The target is the Microcin J25-processing protein McjB C-terminal domain-containing protein from Brevibacterium.

Target sequence: MVVPRPSFNGGIIRRVRTLVTIGSAKLLATRRPATIEKILRRVAVRCRPATAESSLSLRRDVEALSVTCAGEGCLPRSIAICLLSAQAGLRWPTWKTGVTLEPFRAHAWVECGDKPIGEPKDFRAGDYLVTIEIGAGRDW

Starting nanobody, numbered sequentially along the chain: QLQLVESGGGLVQAGGSMRLSCAASGSIFYSVNGWHRQAPGKQRELVAAIFDDDTFYDDSVKGRFTISRDNTKNTVYLQMNSLKVEDTAVYYCARRELYRDKYLYWGQGTQVTVSS

Predicted starting complex, target first:
């Protein structure tokens, strides 16, 4: 299947910052789940909830600048969205990972107001055993 | 590229026990791991799966087989007790990595033969 990629609409500084953050997210995604959770919770504790509109915009930016994150790389994609959201104004969409054991699947995504952001129409968060969930640490 | 290597198979009498091991090379730890088996003339079927502390077992092996993982050795185990002739199959370990959630990796398989 051809992975649809949006165009990146920011200037050079935003492009470089997004690329660096994607690289950091990819590196973090190679770590053990406990390490990922620890680092993301440290960032999230300073953040207020993100909006769905801003989170979707960041997802599009990440997909525009990374083939992996546009396709198969749900873990680095979801981490990059969160890290970019924190950089942009101390905002945080709820970061989730989950698994199904039959069929044999794993996924990582973000939610705002219990709504998954930018996932395919047939994605059903309710089918997953949620294994890690990290929301913003500050309320509005 | 991820490689999965099974070991521990062989011949065992009915009622006996056997432990299979699956070692991975160059892997990302954040993944779902499992065991499938394929008996002659049958399709490959999922036997057991593990992610962190969550497990799944096919009804035909529940209570007899135990899946576990040693994170320090990046190895997944299948302890098979009270083996039956019907458990005879080639056993394959499998891994689906969260980083590349559409990729399913397979080992080469190990034969388990249960004699009556």
């Amino acid at each position: 299947m051809v992975v649809p990629r949006p165009s990146f609409n920011g200037g050079i500084i935003r492009r470089v910052r997004t690329l660096v953050t994607i690289g950091s997210a990819k590196l973090l995604a190679t770590r053990r789940p406990a390490t990922i959770e620890k680092i993301l919770r440290r960032v999230a504790v300073r953040c207020r909830p993100a909006t769905a509109e801003s989170s979707l915009s960041l997802r599009r930016d990440v997909e525009a600048l990374s083939v992996t994150c546009a396709g198969e790389g749900c873990l680095p994609r979801s981490i990059a969205i969160c890290l970019l959201s924190a950089q942009a104004g101390l905002r945080w969409p709820t970061w989730k990972t989950g698994v199904t054991l039959e069929p044999f699947r794993a996924h990582a995504w973000v939610e705002c107001g219990d709504k998954p952001i930018g996932e395919p129409k047939d994605f059903r968060a309710g089918d997953y055993l949620v294994t890690i969930e990290i929301g913003a640490g500050r309320d509005w | 590229q991820l490689q999965l290597v099974e070991s521990g198979g062989g011949l065992v009498q009915a009622g006996g026990s056997m432990r299979l091991s699956c070692a991975a090379s160059g892997s990302i730890f954040y993944s779902v791991n499992g065991w499938h088996r394929q008996a002659p003339g049958k399709q490959r079927e999922l036997v057991a799966a593990i992610f962190d502390d969550d497990t799944f077992y096919d009804d035909s092996v529940k209570g007899r087989f135990t899946i576990s993982r040693d994170n320090t050795k990046n190895t997944v185990y299948l302890q098979m007790n009270s083996l039956k002739v019907e458990d005879t199959a080639v056993y394959y370990c499998a891994r689906r990595e969260l980083y590349r959630d559409k990729y399913l990796y397979w080992g080469q398989g190990t034969q388990v033969t249960v004699s009556s």

All structures and effects are computed rather than measured, with each outcome reflecting how a predicted interface is rated.

Step 1 introduces Y30D/L104R in CDR1 and CDR3, and is predicted to be deleterious. Originally, binder Tyr30 rests against target Pro33, Leu75, Thr97 and Ile132, and binder Leu104 against target Phe104. The variant has no reliable pose. Charges probably suit these largely nonpolar surfaces poorly, though neither mutation is tested alone. The starting design stays.

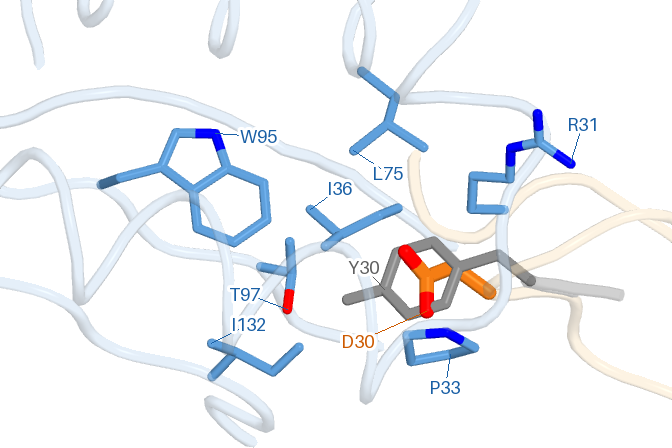
Y30D near target Pro33, Leu75 and Ile132, with the old side chain gray, the new one orange and target residues blue. The close-ups each come from a single predicted structure, whose polar contacts are dashed; the discussion ignores those that don't recur across predictions.

Step 2, A49Y/A94Y in CDR2 and CDR3, is predicted to weaken binding. Binder Ala49 touches target Leu101 and Phe104, while binder Ala94 grazes that same phenylalanine. The tyrosines may be too bulky here, but their placement is uncertain, and both are dropped.

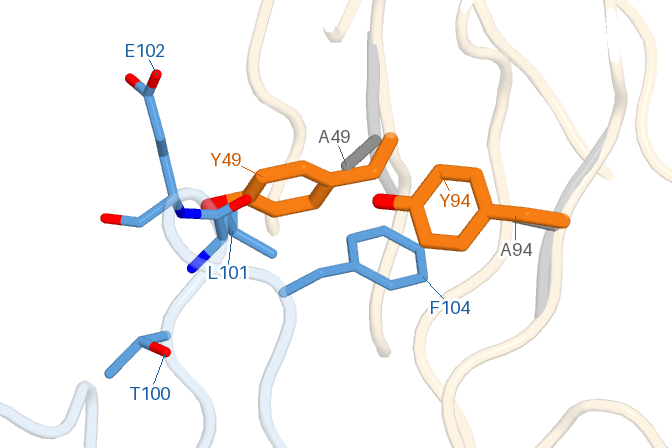
A49Y/A94Y beside target Leu101, Glu102 and Phe104.

Step 3 makes R96F in CDR3, with a beneficial predicted effect. Binder Arg96 lies against target Phe104 and Arg105 and hydrogen-bonds to the Phe104 backbone. Phenylalanine gives up that bond but extends the packing to target Ala106, apparently a useful trade in this background. R96F is carried forward.

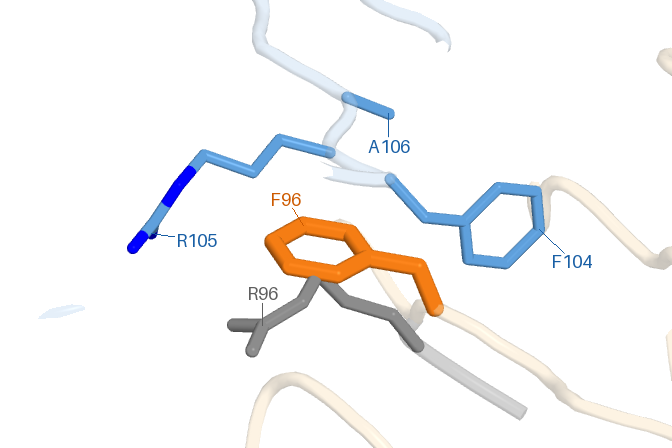
R96F with target Phe104, Arg105 and Ala106.

In step 4, the CDR3 variant L98Y is predicted to bind more weakly than the best design so far. Binder Leu98 nestles among target Cys74, Leu75, Ala106 and His107, with a backbone hydrogen bond to Leu75. Tyrosine retains only Ala106, suggesting that its rigid ring fits this space poorly. Leucine stays.

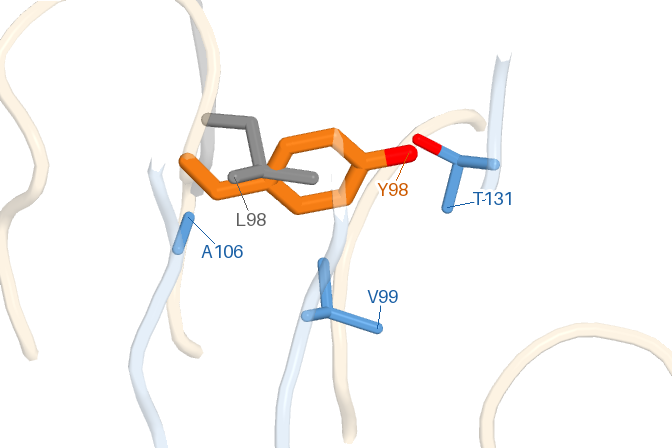
L98Y with target Val99, Ala106 and Thr131.

Step 5 combines I28F/V32L in CDR1 and is predicted to be strongly beneficial. Binder Ile28 has no consistent partner, whereas Phe28 reaches target Thr30. Binder Leu32 keeps valine's contacts with target Val99 and Phe104 and adds Arg105. Nearby, binder Tyr30 gains a hydrogen bond to target Glu37. The larger hydrophobic groups plausibly fill the interface better, although their contributions cannot be separated. Both join the best design so far.

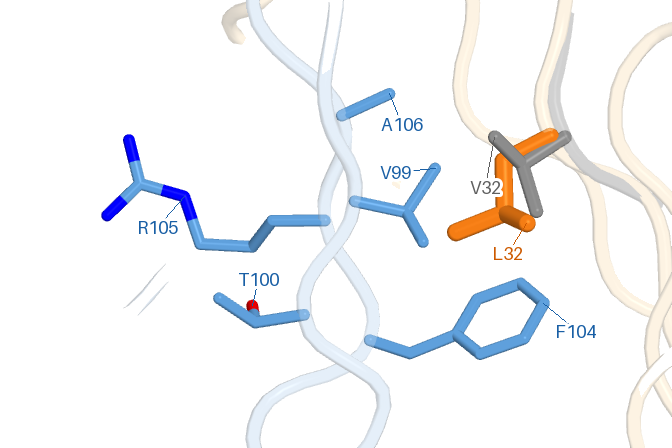
V32L among target Val99, Phe104 and Arg105.

Step 6 tries L32K, and predicted binding is much weaker. Leucine's packing with target Val99, Phe104 and Arg105 gives way to an unreliable pose. Burying a positive charge among nonpolar groups and beside an arginine is a likely cause. Binder Leu32 stays.

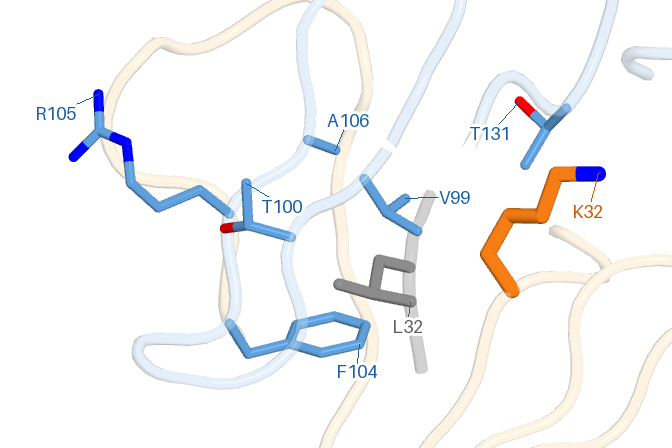
L32K near target Val99, Phe104 and Arg105.

Step 7, F29I/G34K in CDR1, is predicted to be strongly deleterious. Beforehand, binder Phe29 leans on target Arg32, and binder Gly34 only brushes target Phe104. The variant cannot be placed with confidence and is dropped. Lysine may lack room at the glycine site, though losing the aromatic ring could also matter.

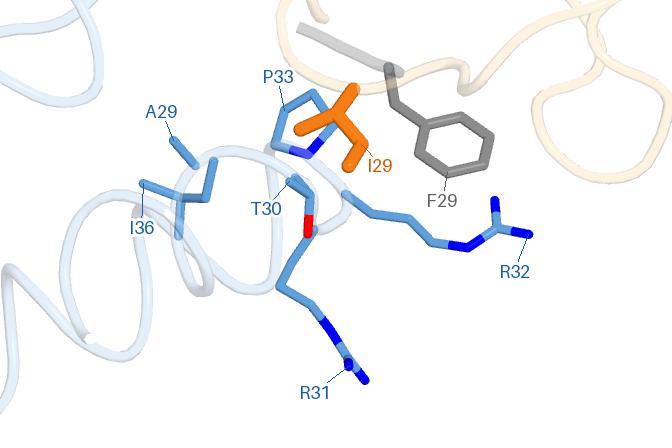
F29I beside target Arg31, Arg32 and Pro33.

Step 8 tests the reversion F96R, which is predicted to be neutral. Arginine recovers its packing and backbone hydrogen bond with target Phe104 but loses target Ala106. Phenylalanine's earlier advantage therefore seems to depend on context, fading once I28F/V32L is present. Binder Phe96 is retained.

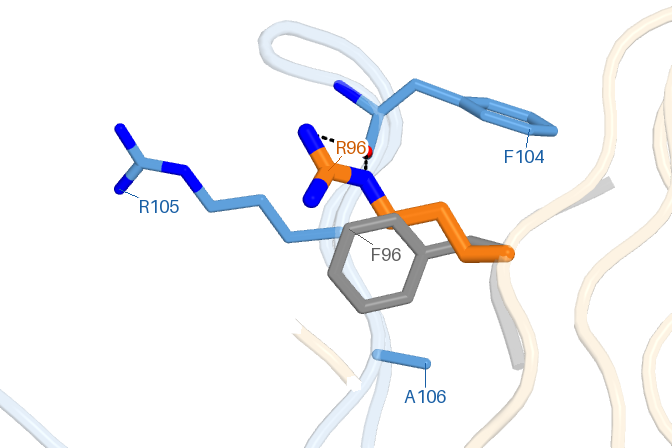
F96R with target Phe104, Arg105 and Ala106.

In step 9, G34W is predicted to bind far more weakly. Glycine's marginal contact with target Phe104 is replaced by no dependable pose. Together with the lysine variant, this suggests that binder position 34 has little room for a large side chain. Glycine stays.

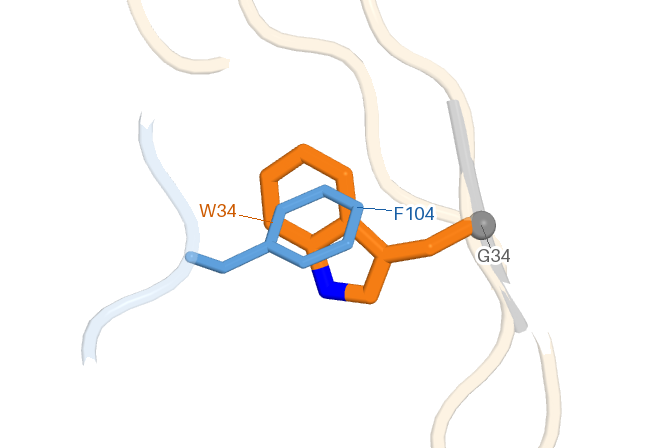
G34W beside target Phe104.

Step 10 pairs L32V/Y99V in CDR1 and CDR3, with a strongly deleterious predicted effect. Binder Val32 no longer reaches target Arg105. Binder Tyr99 spans target Lys26, Ala29, Thr30 and Pro76, of which valine keeps only Ala29. Both shorter side chains probably leave gaps, and neither is kept.

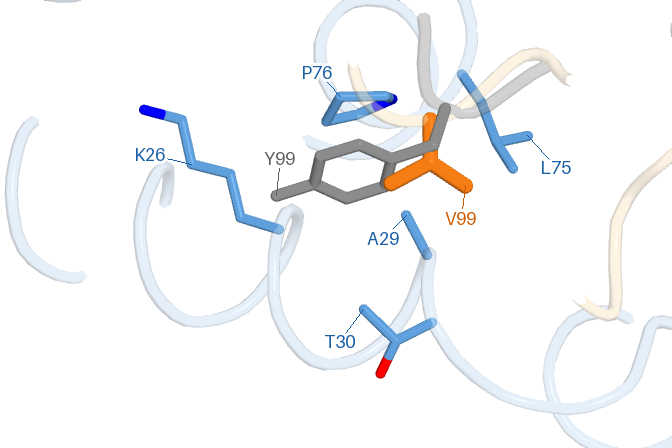
Y99V near target Lys26, Ala29, Thr30 and Pro76.

Step 11, L32Y, is predicted to weaken binding greatly. Tyrosine still meets target Val99 and Phe104 but loses Arg105, and binder Phe28, Ala49 and Phe51 also shed contacts. The site seems to favor leucine's shape and nonpolar character over sheer size, so leucine remains.

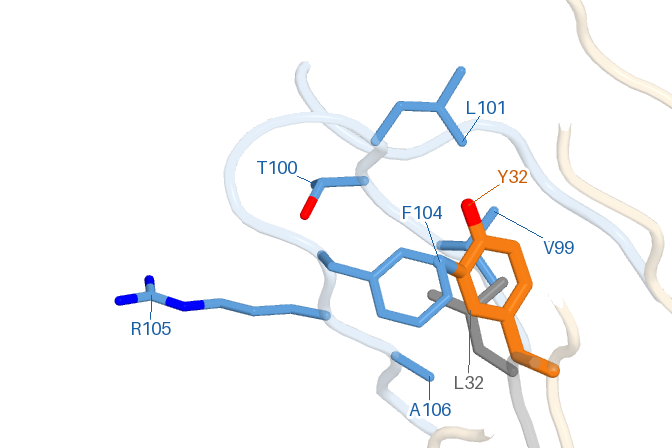
L32Y among target Val99, Phe104 and Arg105.

Step 12 makes F29L in CDR1 and is predicted to be neutral. The side chain swaps its contact with target Arg32 for one with Thr30, suggesting that an aromatic ring is dispensable here. The best design so far keeps Phe29.

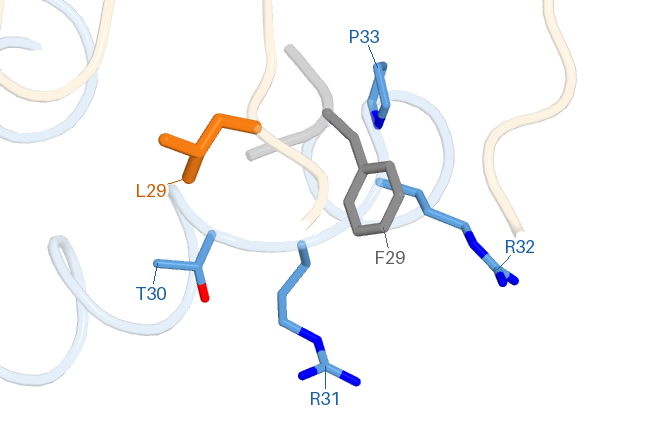
F29L beside target Thr30, Arg31 and Arg32.

Step 13 introduces A94W/K102R in CDR3, and much weaker binding is predicted. Beforehand, binder Ala94 touches target Phe104, and binder Lys102 forms a salt bridge with target Glu72. No trustworthy pose emerges, and the pair is dropped. Since arginine preserves the charge, crowding by tryptophan is the likelier cause, though this is not isolated.

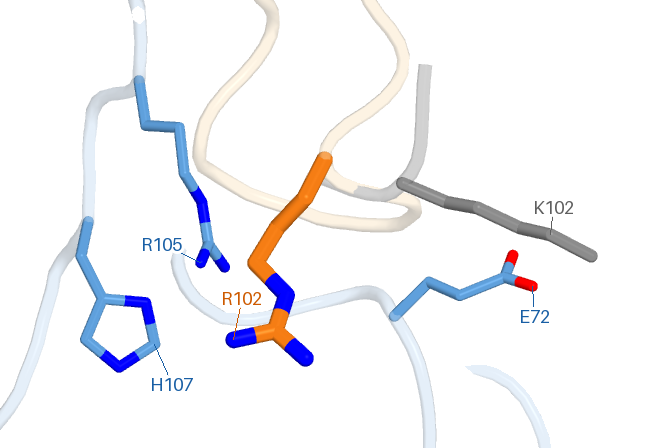
K102R near target Glu72, Arg105 and His107.

Step 14, F56V/D101H in CDR2 and CDR3, is predicted to be deleterious. Binder Phe56 covers target Val99, Leu101 and Leu129, while valine reaches only Leu101. Binder Asp101 touches target Cys74 and hydrogen-bonds to His107 and, backbone to backbone, to Glu72; histidine merely skims Glu72. Either loss could be responsible, and neither mutation is kept.

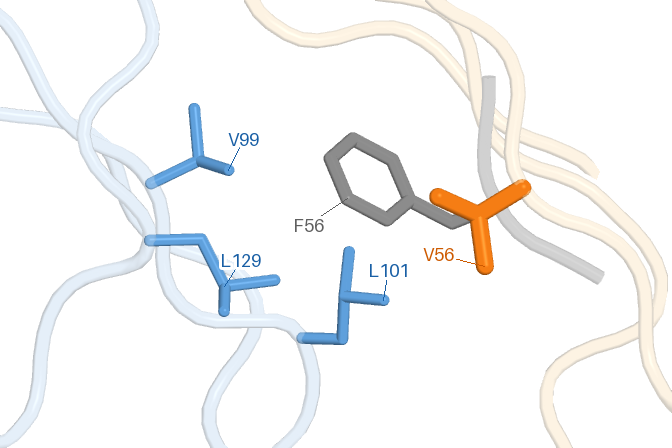
F56V with target Val99, Leu101 and Leu129.

In step 15, D101Y alone is predicted to bind more weakly. Tyrosine lies against target Glu72 but lacks aspartate's hydrogen bonds. Binder Lys102 takes over the bond to target His107, apparently without making up the loss. A compact hydrogen-bond acceptor seems to suit this spot, and binder Asp101 stays.

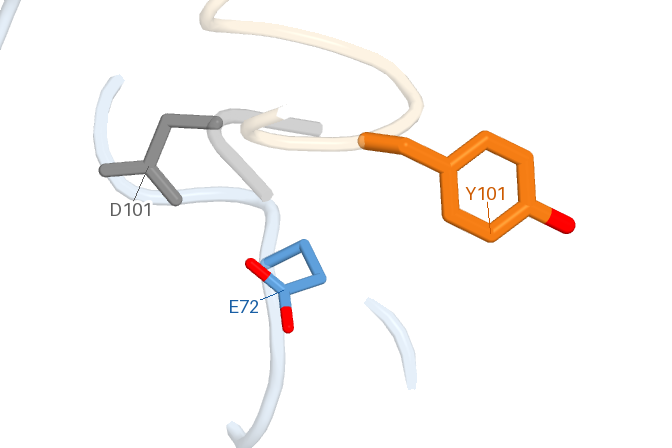
D101Y beside target Glu72.

Step 16 tries L98M, with a neutral predicted effect. Methionine preserves leucine's contacts, adding target Ala108 and a backbone hydrogen bond to target Cys74, while binder Tyr30 and Ala49 lose contacts. A flexible nonpolar chain appears to fit where tyrosine does not. Leucine is retained.

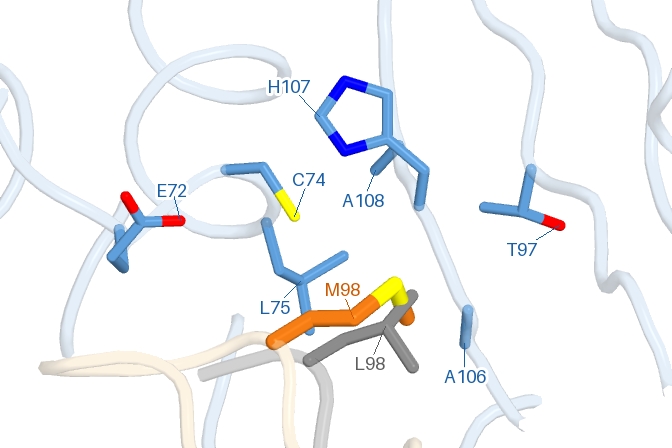
L98M among target Cys74, Leu75, His107 and Ala108.

Step 17, Y30H in CDR1, is predicted to be deleterious. Binder Tyr30 sits against target Pro33, Ile36, Leu75 and Trp95 and hydrogen-bonds to Glu37. Histidine finds no lasting contact, and the nanobody shifts. Its smaller, more polar ring probably anchors poorly in this hydrophobic patch, and it is dropped.

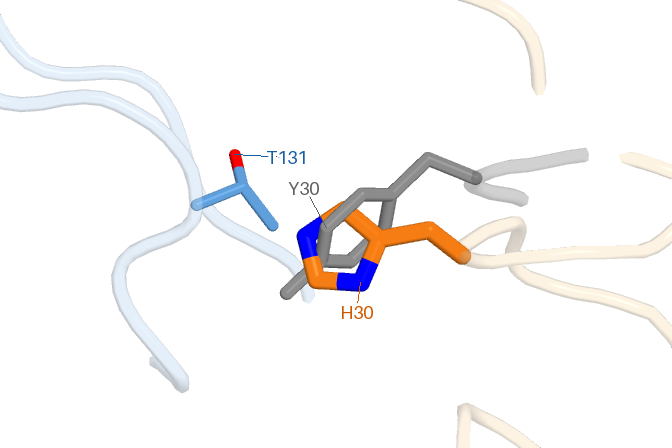
Y30H with target Thr131.

In step 18, Y30F is predicted to bind more tightly. Phenylalanine keeps target Pro33, Ile36 and Leu75, exchanges Trp95 for Ile132, and forgoes the Glu37 hydrogen bond. Elsewhere, binder Phe29 gains target Arg31, while binder Leu98 loses its backbone bond to target Leu75. Hydrophobic fit at binder position 30 seems to matter more than the hydroxyl. Y30F is kept.

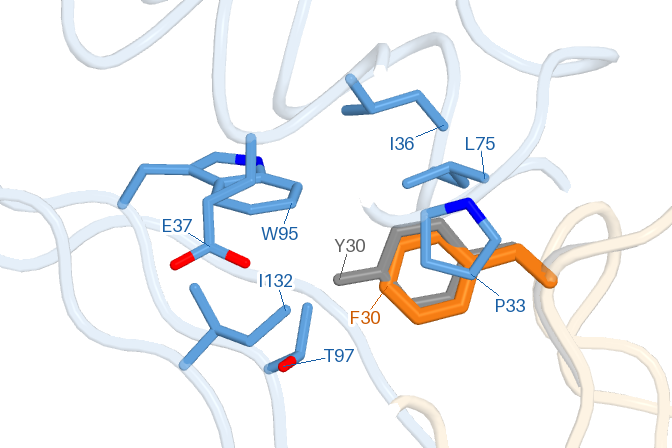
Y30F among target Pro33, Ile36, Glu37, Leu75 and Ile132.

The best design overall carries I28F/Y30F/V32L/R96F. It has a confidently modelled interface and is predicted to bind far more tightly than the start.

Final sequence: QLQLVESGGGLVQAGGSMRLSCAASGSFFFSLNGWHRQAPGKQRELVAAIFDDDTFYDDSVKGRFTISRDNTKNTVYLQMNSLKVEDTAVYYCARFELYRDKYLYWGQGTQVTVSS

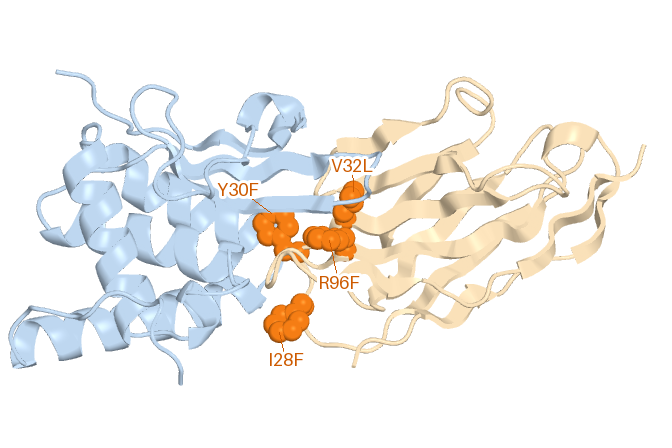
The final complex, with the target pale blue, the binder pale orange and side chains that differ from the start as orange spheres.

For this target, the predictions favor closely fitted hydrophobic side chains. In CDR1, they favor phenylalanine at binder position 30, against target Pro33, Ile36 and Leu75, and leucine at binder position 32, against target Val99, Phe104 and Arg105. Binder Phe28 accompanies these, although its own contribution is unresolved. In CDR2, binder Phe51 and Phe56 cover the surface around target Val99.

In CDR3, the predictions favor leucine or methionine at 98 and aspartate at 101, which hydrogen-bonds to target Glu72 and His107. Binder Tyr99 adds broad packing, though it is changed only in a pair. There is latitude for phenylalanine or leucine at binder position 29 and, with I28F/V32L present, for phenylalanine or arginine at 96.

The predictions disfavor histidine at binder position 30, lysine or tyrosine at 32, and tyrosine at 98 or 101. They also favor keeping binder Gly34, Ala49 and Ala94 small where they face target Phe104, although the evidence for the alanines comes only from paired mutations.